# Antibody variants against the PGC-1β RRM domain

The binder, an antibody Fv, covers a helical surface and neighboring loops on the RRM domain of human peroxisome proliferator-activated receptor gamma coactivator 1-beta (PGC-1β). The site includes charged helical residues, a hydrophobic patch and a loop rich in arginine and lysine. Nothing here is assayed: all structures and binding effects are model predictions.

Target sequence: RVVYIQNLSSDMSSRELKRRFEVFGEIEECEVLTRNRRGEKYGFITYRCSEHAALSLTKGAALRKRNEPSFQLSY

Starting Fv: VH: QVQLQQSGPRLVRPSQTLSLTCAISGDSITNTYVTWSWIRQSPSRGLEWLGRTYYQSRWNNEYAVSVKSRITVNPDTSRNQFTLQLNSVTPEDTALYYCARLDEGPEADYTDYWGQGTLVTVSS VL: QSALTQPASVSGSPGQSITISCTGTSSDIILFAYLTWYQQHPDKAPKVLLYYGDERFSGVSSRFSGSKSGNTASLTISGLQAEDQADYHCSSDVAYSEMVFGGGTKLTVL

The predicted pose of the binder on its target:
Amino acid sequence: RVVYIQNLSSDMSSRELKRRFEVFGEIEECEVLTRNRRGEKYGFITYRCSEHAALSLTKGAALRKRNEPSFQLSY
Amino acid sequence: QVQLQQSGPRLVRPSQTLSLTCAISGDSITNTYVTWSWIRQSPSRGLEWLGRTYYQSRWNNEYAVSVKSRITVNPDTSRNQFTLQLNSVTPEDTALYYCARLDEGPEADYTDYWGQGTLVTVSS
Amino acid sequence: QSALTQPASVSGSPGQSITISCTGTSSDIILFAYLTWYQQHPDKAPKVLLYYGDERFSGVSSRFSGSKSGNTASLTISGLQAEDQADYHCSSDVAYSEMVFGGGTKLTVL
Repeated sequence: RVVYIQNLSSDMSSRELKRRFEVFGEIEECEVLTRNRRGEKYGFITYRCSEHAALSLTKGAALRKRNEPSFQLSY
Repeated sequence: QVQLQQSGPRLVRPSQTLSLTCAISGDSITNTYVTWSWIRQSPSRGLEWLGRTYYQSRWNNEYAVSVKSRITVNPDTSRNQFTLQLNSVTPEDTALYYCARLDEGPEADYTDYWGQGTLVTVSS
Repeated sequence: QSALTQPASVSGSPGQSITISCTGTSSDIILFAYLTWYQQHPDKAPKVLLYYGDERFSGVSSRFSGSKSGNTASLTISGLQAEDQADYHCSSDVAYSEMVFGGGTKLTVL
């Protein structure tokens, strides 16, 4: 029920990521983190139900905006 | 303040090409946080998005399936404007046409800017 | 042919609350990720009221509120005022899709 999202834009915030991904179901926890000194961002989303996490892996790539790199989603 | 000013003919004959221009002030057409769209409105179909152009590393275009075979949206960076060309029009293309800057990213303030609208009639 | 369905009209008296729905199909859940509500007065271009289904654009009165659940979003206007008489549109713009609009709802303030 936890989904990891790589390749986030440098402007991504936890609030924005949560607002986008809550379309798949109720989110218990959502955080955007900086991986290293280069400012690479990633995030994780904890859904209440594992079925919603699976849906996000299947359809979540469509939530990128056109000025953003493609999301890379995994468990 | 961002403003979009539309221009172009209001009467077009069937089978001809509808051409409209949207001039941009207060922003650059190369702004990577927005897209530049044409949207039309009629009593029978309501609001209908037609297509867009936007700059992300290169110029990109996306068109609604319903008009994809007849539409072109072109940016003009030197004049800071973009155009709509809709070929082979019929009376069903009669509508109020808007250009719009639509917010694309979190750094924009979610403000959309629309032109004043141009009522285009397609009639003999 | 709209993927988003709205009632054609709603009406209410000053001071009342009204709700306008925007409904997609069960397969269209992604459309609700970027759901926007517009207000359009006669002879004017649409203006954004809410984005993400429930977040008010800057300067929009707290009388306007939104919610979404599954394939349905709702716009609620409380304390109805004469200037609220307008057309209201829902829309969505997600990657891999065209931008879509609902059919629009005409609100009449009685």

Binder residues carry H: or L: for the heavy or light chain and are numbered sequentially along each; target residues have no prefix. Each round mutates the parent sequence, the best design so far, which changes only when a variant outperforms it.

## Isoleucine in place of H:Gly105

H:Gly105, in CDR-H3, only grazes Lys65 and Asn67. With isoleucine here, predicted affinity decreases. The model cannot place the variant reliably, so the cause is uncertain; the loop may need glycine's small size or flexibility.

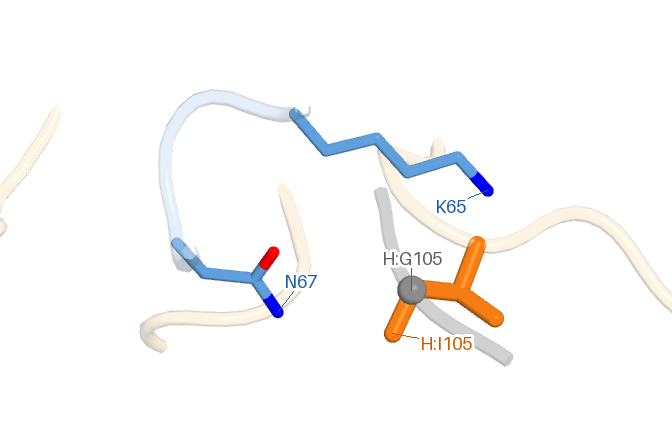
Isoleucine (orange) in place of H:Gly105 (gray), with target residues Lys65 and Asn67 (blue). Only one of the repeated predictions is pictured each time, with dashes for its possible hydrogen bonds; the text counts only contacts that most of the models share.

## Glutamate in place of L:Ile30, leucine in place of L:Asp93

L:Ile30 in CDR-L1 rests against Phe24, Ala62 and Leu63, while L:Asp93 in CDR-L3 forms a salt bridge with Arg66. The double mutation is strongly disfavored by the calculation. No dependable structure emerges. A charge on the hydrophobic patch and a lost salt bridge could each be costly, but this round cannot separate them.

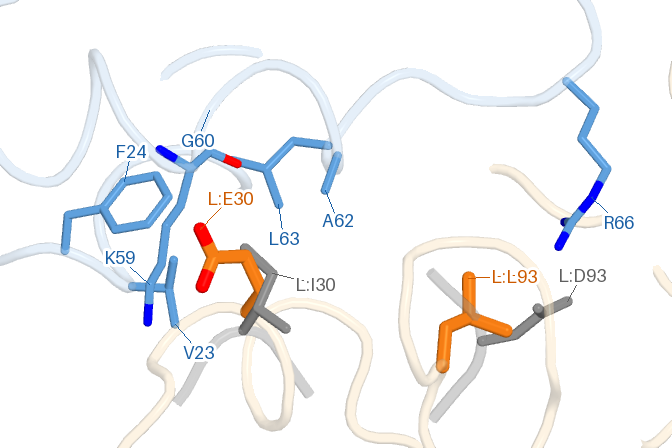
Glutamate in place of L:Ile30 and leucine in place of L:Asp93, overlaid on the parent's pose, with Phe24, Ala62, Leu63 and Arg66.

## Serine in place of H:Glu104, asparagine in place of L:Tyr96

H:Glu104 in CDR-H3 lies against Arg66, pairs with its charge and hydrogen-bonds to its backbone; L:Tyr96 in CDR-L3 brushes Arg64. Predicted binding is about the same after both mutations. Serine makes only glancing contacts and asparagine no steady ones, but new packing of H:Pro106 against Glu68 and L:Ala95 against Arg64 may compensate.

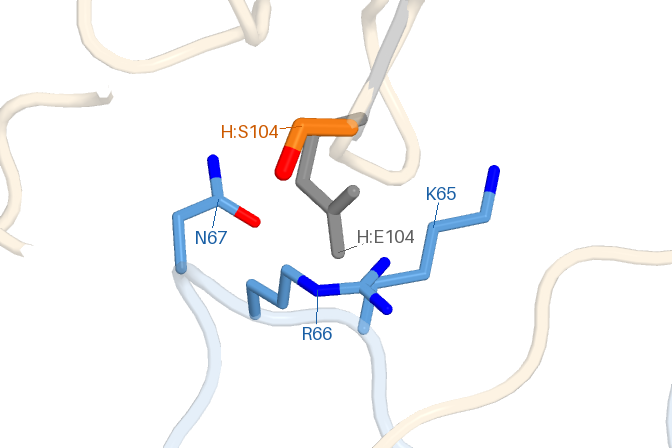
Serine in place of H:Glu104, with Lys65, Arg66 and Asn67.

## Lysine in place of H:Ala108, valine in place of L:Ile30

H:Ala108 in CDR-H3 has no stable target contact, whereas L:Ile30 sits on the hydrophobic patch. This variant outperforms the parent sequence in silico, and both mutations are carried forward.

Valine keeps Phe24, Ala62 and Leu63 and adds Lys59, while lysine makes no lasting contact. Elsewhere, L:Tyr52 gains a hydrogen bond to Lys65 and L:Ala95 meets Arg64, though Arg19 loses its bond to the L:Tyr52 backbone and its salt bridge with L:Asp54. A smaller hydrophobic side chain may seat the light chain better, but neither mutation can be credited alone.

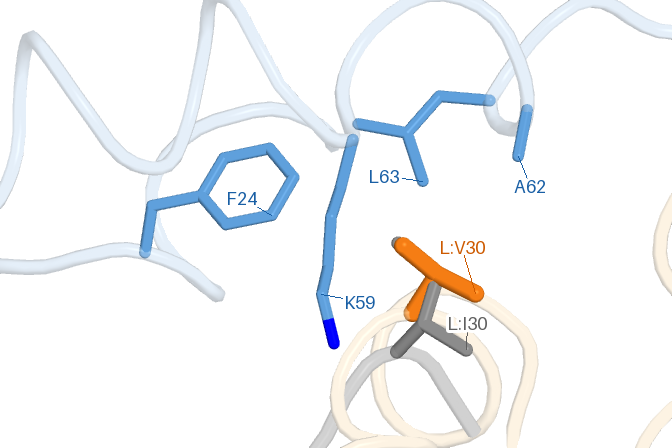
Valine in place of L:Ile30, with Phe24, Lys59, Ala62 and Leu63.

## Glutamate in place of H:Gln56

H:Gln56 in CDR-H2 leans on Arg66 and Asn67. Glutamate leaves predicted affinity essentially unchanged and is not kept. It hydrogen-bonds to the Asn67 backbone but forms no salt bridge. Gains, including H:Thr35 against Arg66, appear to be offset as H:Glu104 loosens its hold on Arg66 and L:Val30 leaves Leu63.

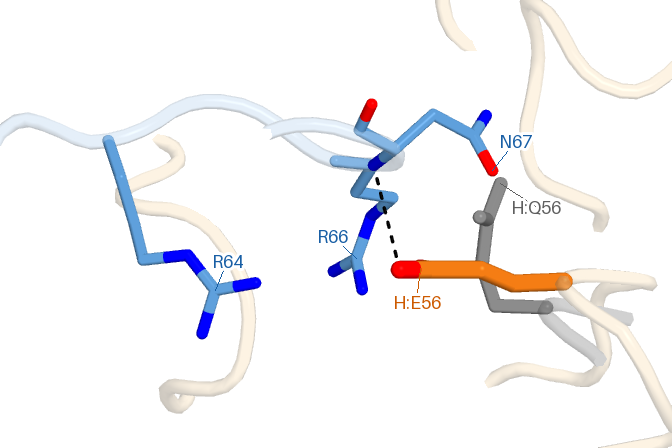
Glutamate in place of H:Gln56, with Arg64, Arg66 and Asn67.

## Aspartate in place of L:Tyr96

In the current parent sequence, L:Tyr96 hydrogen-bonds to Arg64. Predicted binding is stronger with aspartate, which is retained. The hydrogen bond becomes a salt bridge, so charge pairing is the likely reason. Neutral asparagine's earlier lack of gain fits this reading, although that round included another mutation.

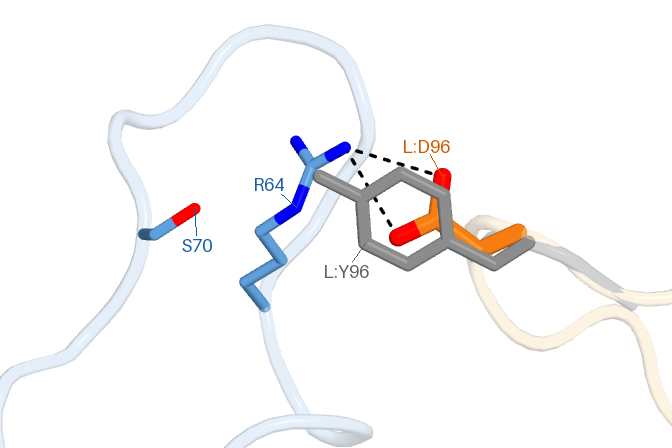
Aspartate in place of L:Tyr96, with Arg64 and Ser70.

## Proline in place of L:Val94

L:Val94 in CDR-L3 hydrogen-bonds to Arg66 through its own backbone. Predicted affinity decreases sharply with proline. That bond survives and L:Tyr52 gains one to Glu16, so the contacts do not explain the loss. Proline may strain a loop shape that valine supports.

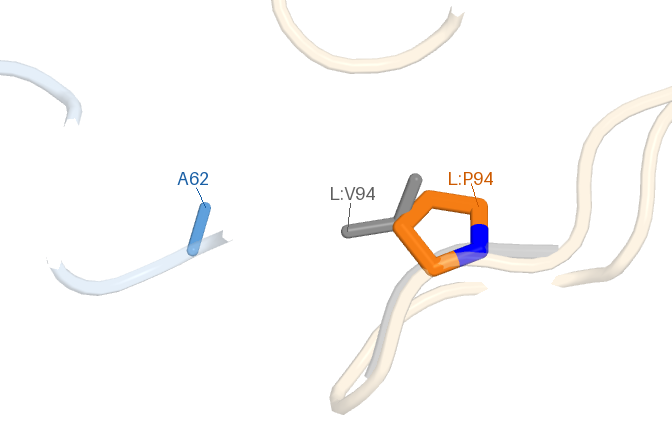
Proline in place of L:Val94, with Ala62.

## Aspartate in place of H:Glu104

H:Glu104 holds Arg66 through packing, a hydrogen bond and a salt bridge. The calculation has no clear preference between the two acids, so glutamate stays. The shorter aspartate keeps only the salt bridge, while H:Tyr33 reaches Asn67 and L:Val30 loses Lys59. Together with the serine variant, this suggests a tolerant position.

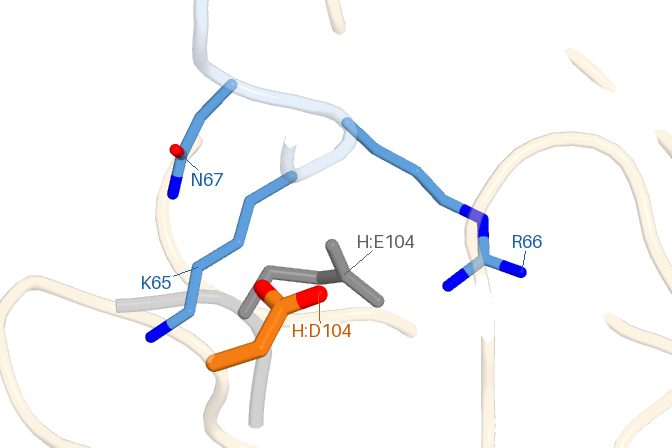
Aspartate in place of H:Glu104, with Lys65, Arg66 and Asn67.

## Aspartate in place of L:Val94

This round puts an acid at L:Val94, whose backbone bonds to Arg66. Predicted binding is much weaker. The bond persists and L:Tyr52 gains one to Glu16, but L:Ser97 loses its backbone bond to Arg66 and L:Val30 parts from Leu63. Aspartate finds no salt bridge. Since proline is also strongly disfavored, valine's branched, nonpolar side chain probably helps organize this region.

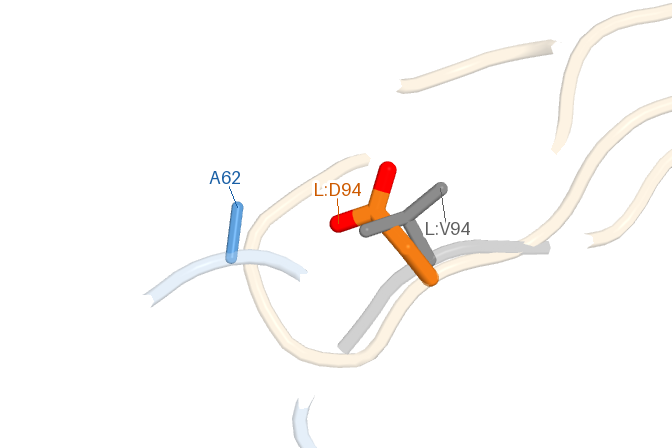
Aspartate in place of L:Val94, with Ala62.

## Valine in place of L:Tyr52

L:Tyr52 in CDR-L2 lies against Arg19 and hydrogen-bonds to Lys65. The valine variant underperforms in silico. Valine scarcely reaches Arg19 and has no hydroxyl to offer Lys65, suggesting that tyrosine's length and polar tip let it bridge helix and loop.

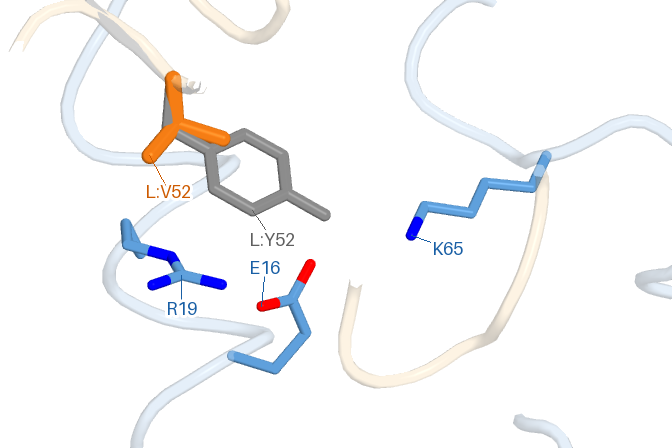
Valine in place of L:Tyr52, with Glu16, Arg19 and Lys65.

## Leucine in place of H:Tyr54

H:Tyr54 in CDR-H2 flanks Arg66. With leucine, predicted affinity holds about level, and the parent sequence stands. Leucine contacts the same arginine, so nonpolar bulk seems sufficient here without an aromatic ring.

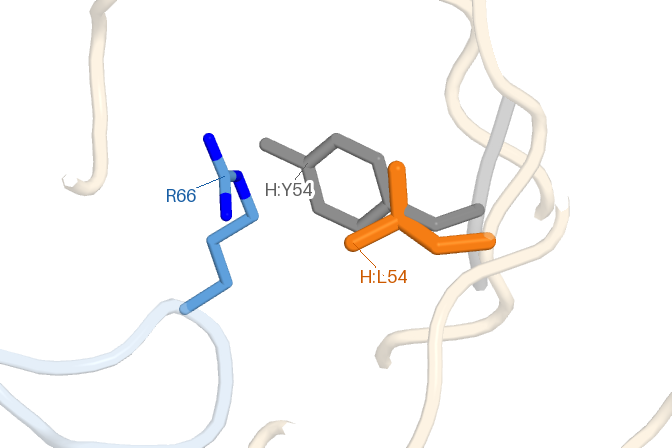
Leucine in place of H:Tyr54, with Arg66.

## Histidine in place of H:Asp109

H:Asp109 in CDR-H3 makes no persistent contact with the target. Histidine is favored by the calculation and joins the parent sequence.

It only skims Lys65, but the backbones of H:Glu104 and H:Lys108 now hydrogen-bond to that residue, and L:Ala33 meets Arg20. Hydrogen bonds from H:Glu104 and L:Ser97 to Arg66 are lost, as is the contact between L:Val30 and Ala62. The benefit is probably indirect, with CDR-H3 resettling around Lys65.

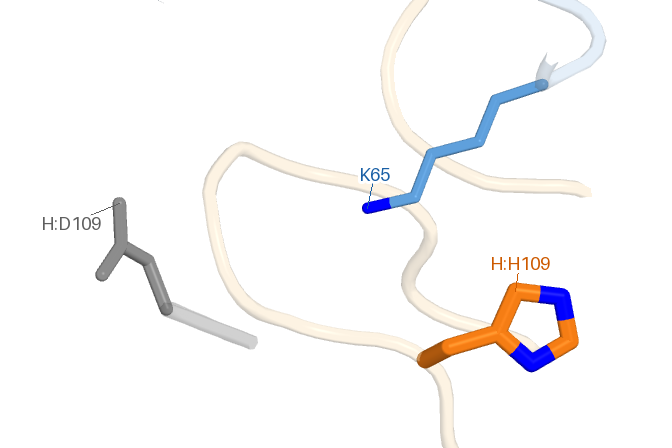
Histidine in place of H:Asp109, with Lys65 and the earlier binder overlaid on the new pose.

## Valine in place of L:Ile29

L:Ile29 in CDR-L1 contacts Val23. The valine variant performs much like the parent sequence in silico and is not adopted. Valine touches both Val23 and Phe24, and either branched side chain apparently suits this part of the hydrophobic patch.

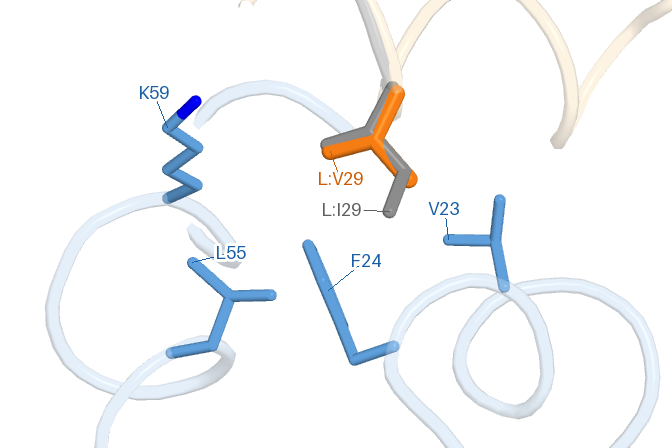
Valine in place of L:Ile29, with Val23, Phe24, Leu55 and Lys59.

## Tyrosine in place of H:Lys108

H:Lys108 now bonds to Lys65 through its backbone. Predicted binding is weaker with tyrosine, which hardly contacts Lys65. H:Glu104 trades its backbone bond to Lys65 for its earlier bond to Arg66, and L:Ala33 loses Arg20 and Leu63. This partly reverses the arrangement that accompanies H:His109, suggesting that lysine helps maintain it.

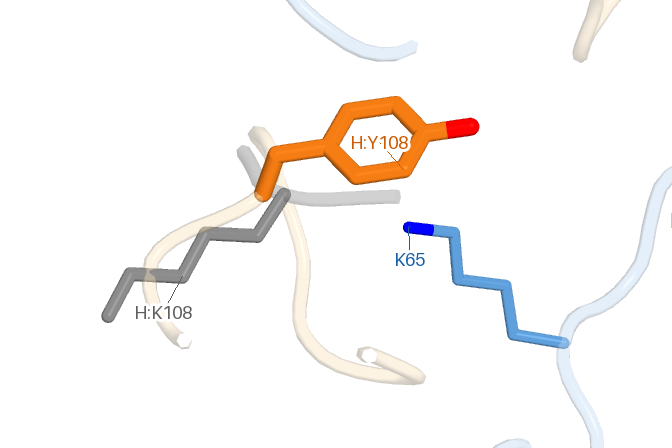
Tyrosine in place of H:Lys108, with Lys65.

## Glutamate in place of H:Lys108, tyrosine in place of L:Phe32

H:Lys108 has its backbone bond to Lys65, and L:Phe32 in CDR-L1 lightly touches Val23. With both replaced, predicted affinity decreases greatly. Tyrosine remains marginal at Val23, while glutamate has no steady contact. H:Glu104 regains its hydrogen bond to Arg66 but stops packing against Lys65, and L:Ala33 again loses Arg20 and Leu63. The resemblance to the preceding round suggests a disturbed CDR-H3, though either mutation may contribute.

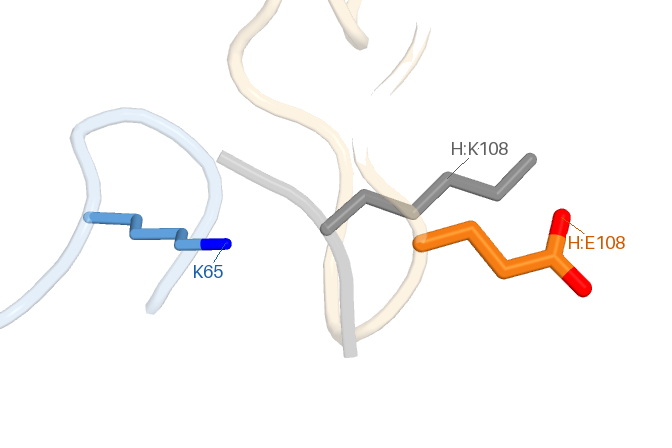
Glutamate in place of H:Lys108, with Lys65.

## The resulting design and what the predictions favor

The best design carries lysine in place of H:Ala108, histidine in place of H:Asp109, valine in place of L:Ile30 and aspartate in place of L:Tyr96. Its predicted binding is far stronger than that of the starting Fv, and its interface is modelled with confidence.

Final Fv: VH: QVQLQQSGPRLVRPSQTLSLTCAISGDSITNTYVTWSWIRQSPSRGLEWLGRTYYQSRWNNEYAVSVKSRITVNPDTSRNQFTLQLNSVTPEDTALYYCARLDEGPEKHYTDYWGQGTLVTVSS VL: QSALTQPASVSGSPGQSITISCTGTSSDIVLFAYLTWYQQHPDKAPKVLLYYGDERFSGVSSRFSGSKSGNTASLTISGLQAEDQADYHCSSDVADSEMVFGGGTKLTVL

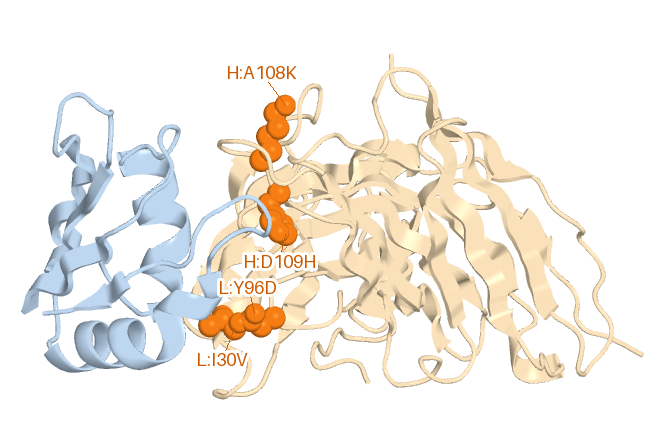
The final complex, with the target in pale blue, the binder in pale orange and side chains that differ from the start as orange spheres.

At the basic loop, the predictions favor well-placed acids: aspartate at L:96 pairs with Arg64 when introduced, although that bridge is not among the final model's contacts, and H:Glu62, H:Glu104 and L:Asp93 surround Arg66. Lys65 is held largely by the CDR-H3 backbone, where H:Gly105, H:Lys108 and H:His109 are preferred. On the helices, the favored design sets branched hydrophobic residues at L:29 and L:30 against Val23, Phe24 and Leu63, with L:Tyr34 at Arg20 and both L:Tyr52 and L:Glu55 at Arg19.

H:54, H:56, H:104 and L:29 tolerate the substitutions tried. The predictions disfavor bulk at H:105, a short side chain at L:52, and the tested replacements for H:Lys108 and L:Val94, even though these two residues bond through their backbones. They also disfavor charging L:30 while removing the acid at L:93. Negative charge appears to help where it finds a specific partner, and mere closeness to the basic loop is not enough.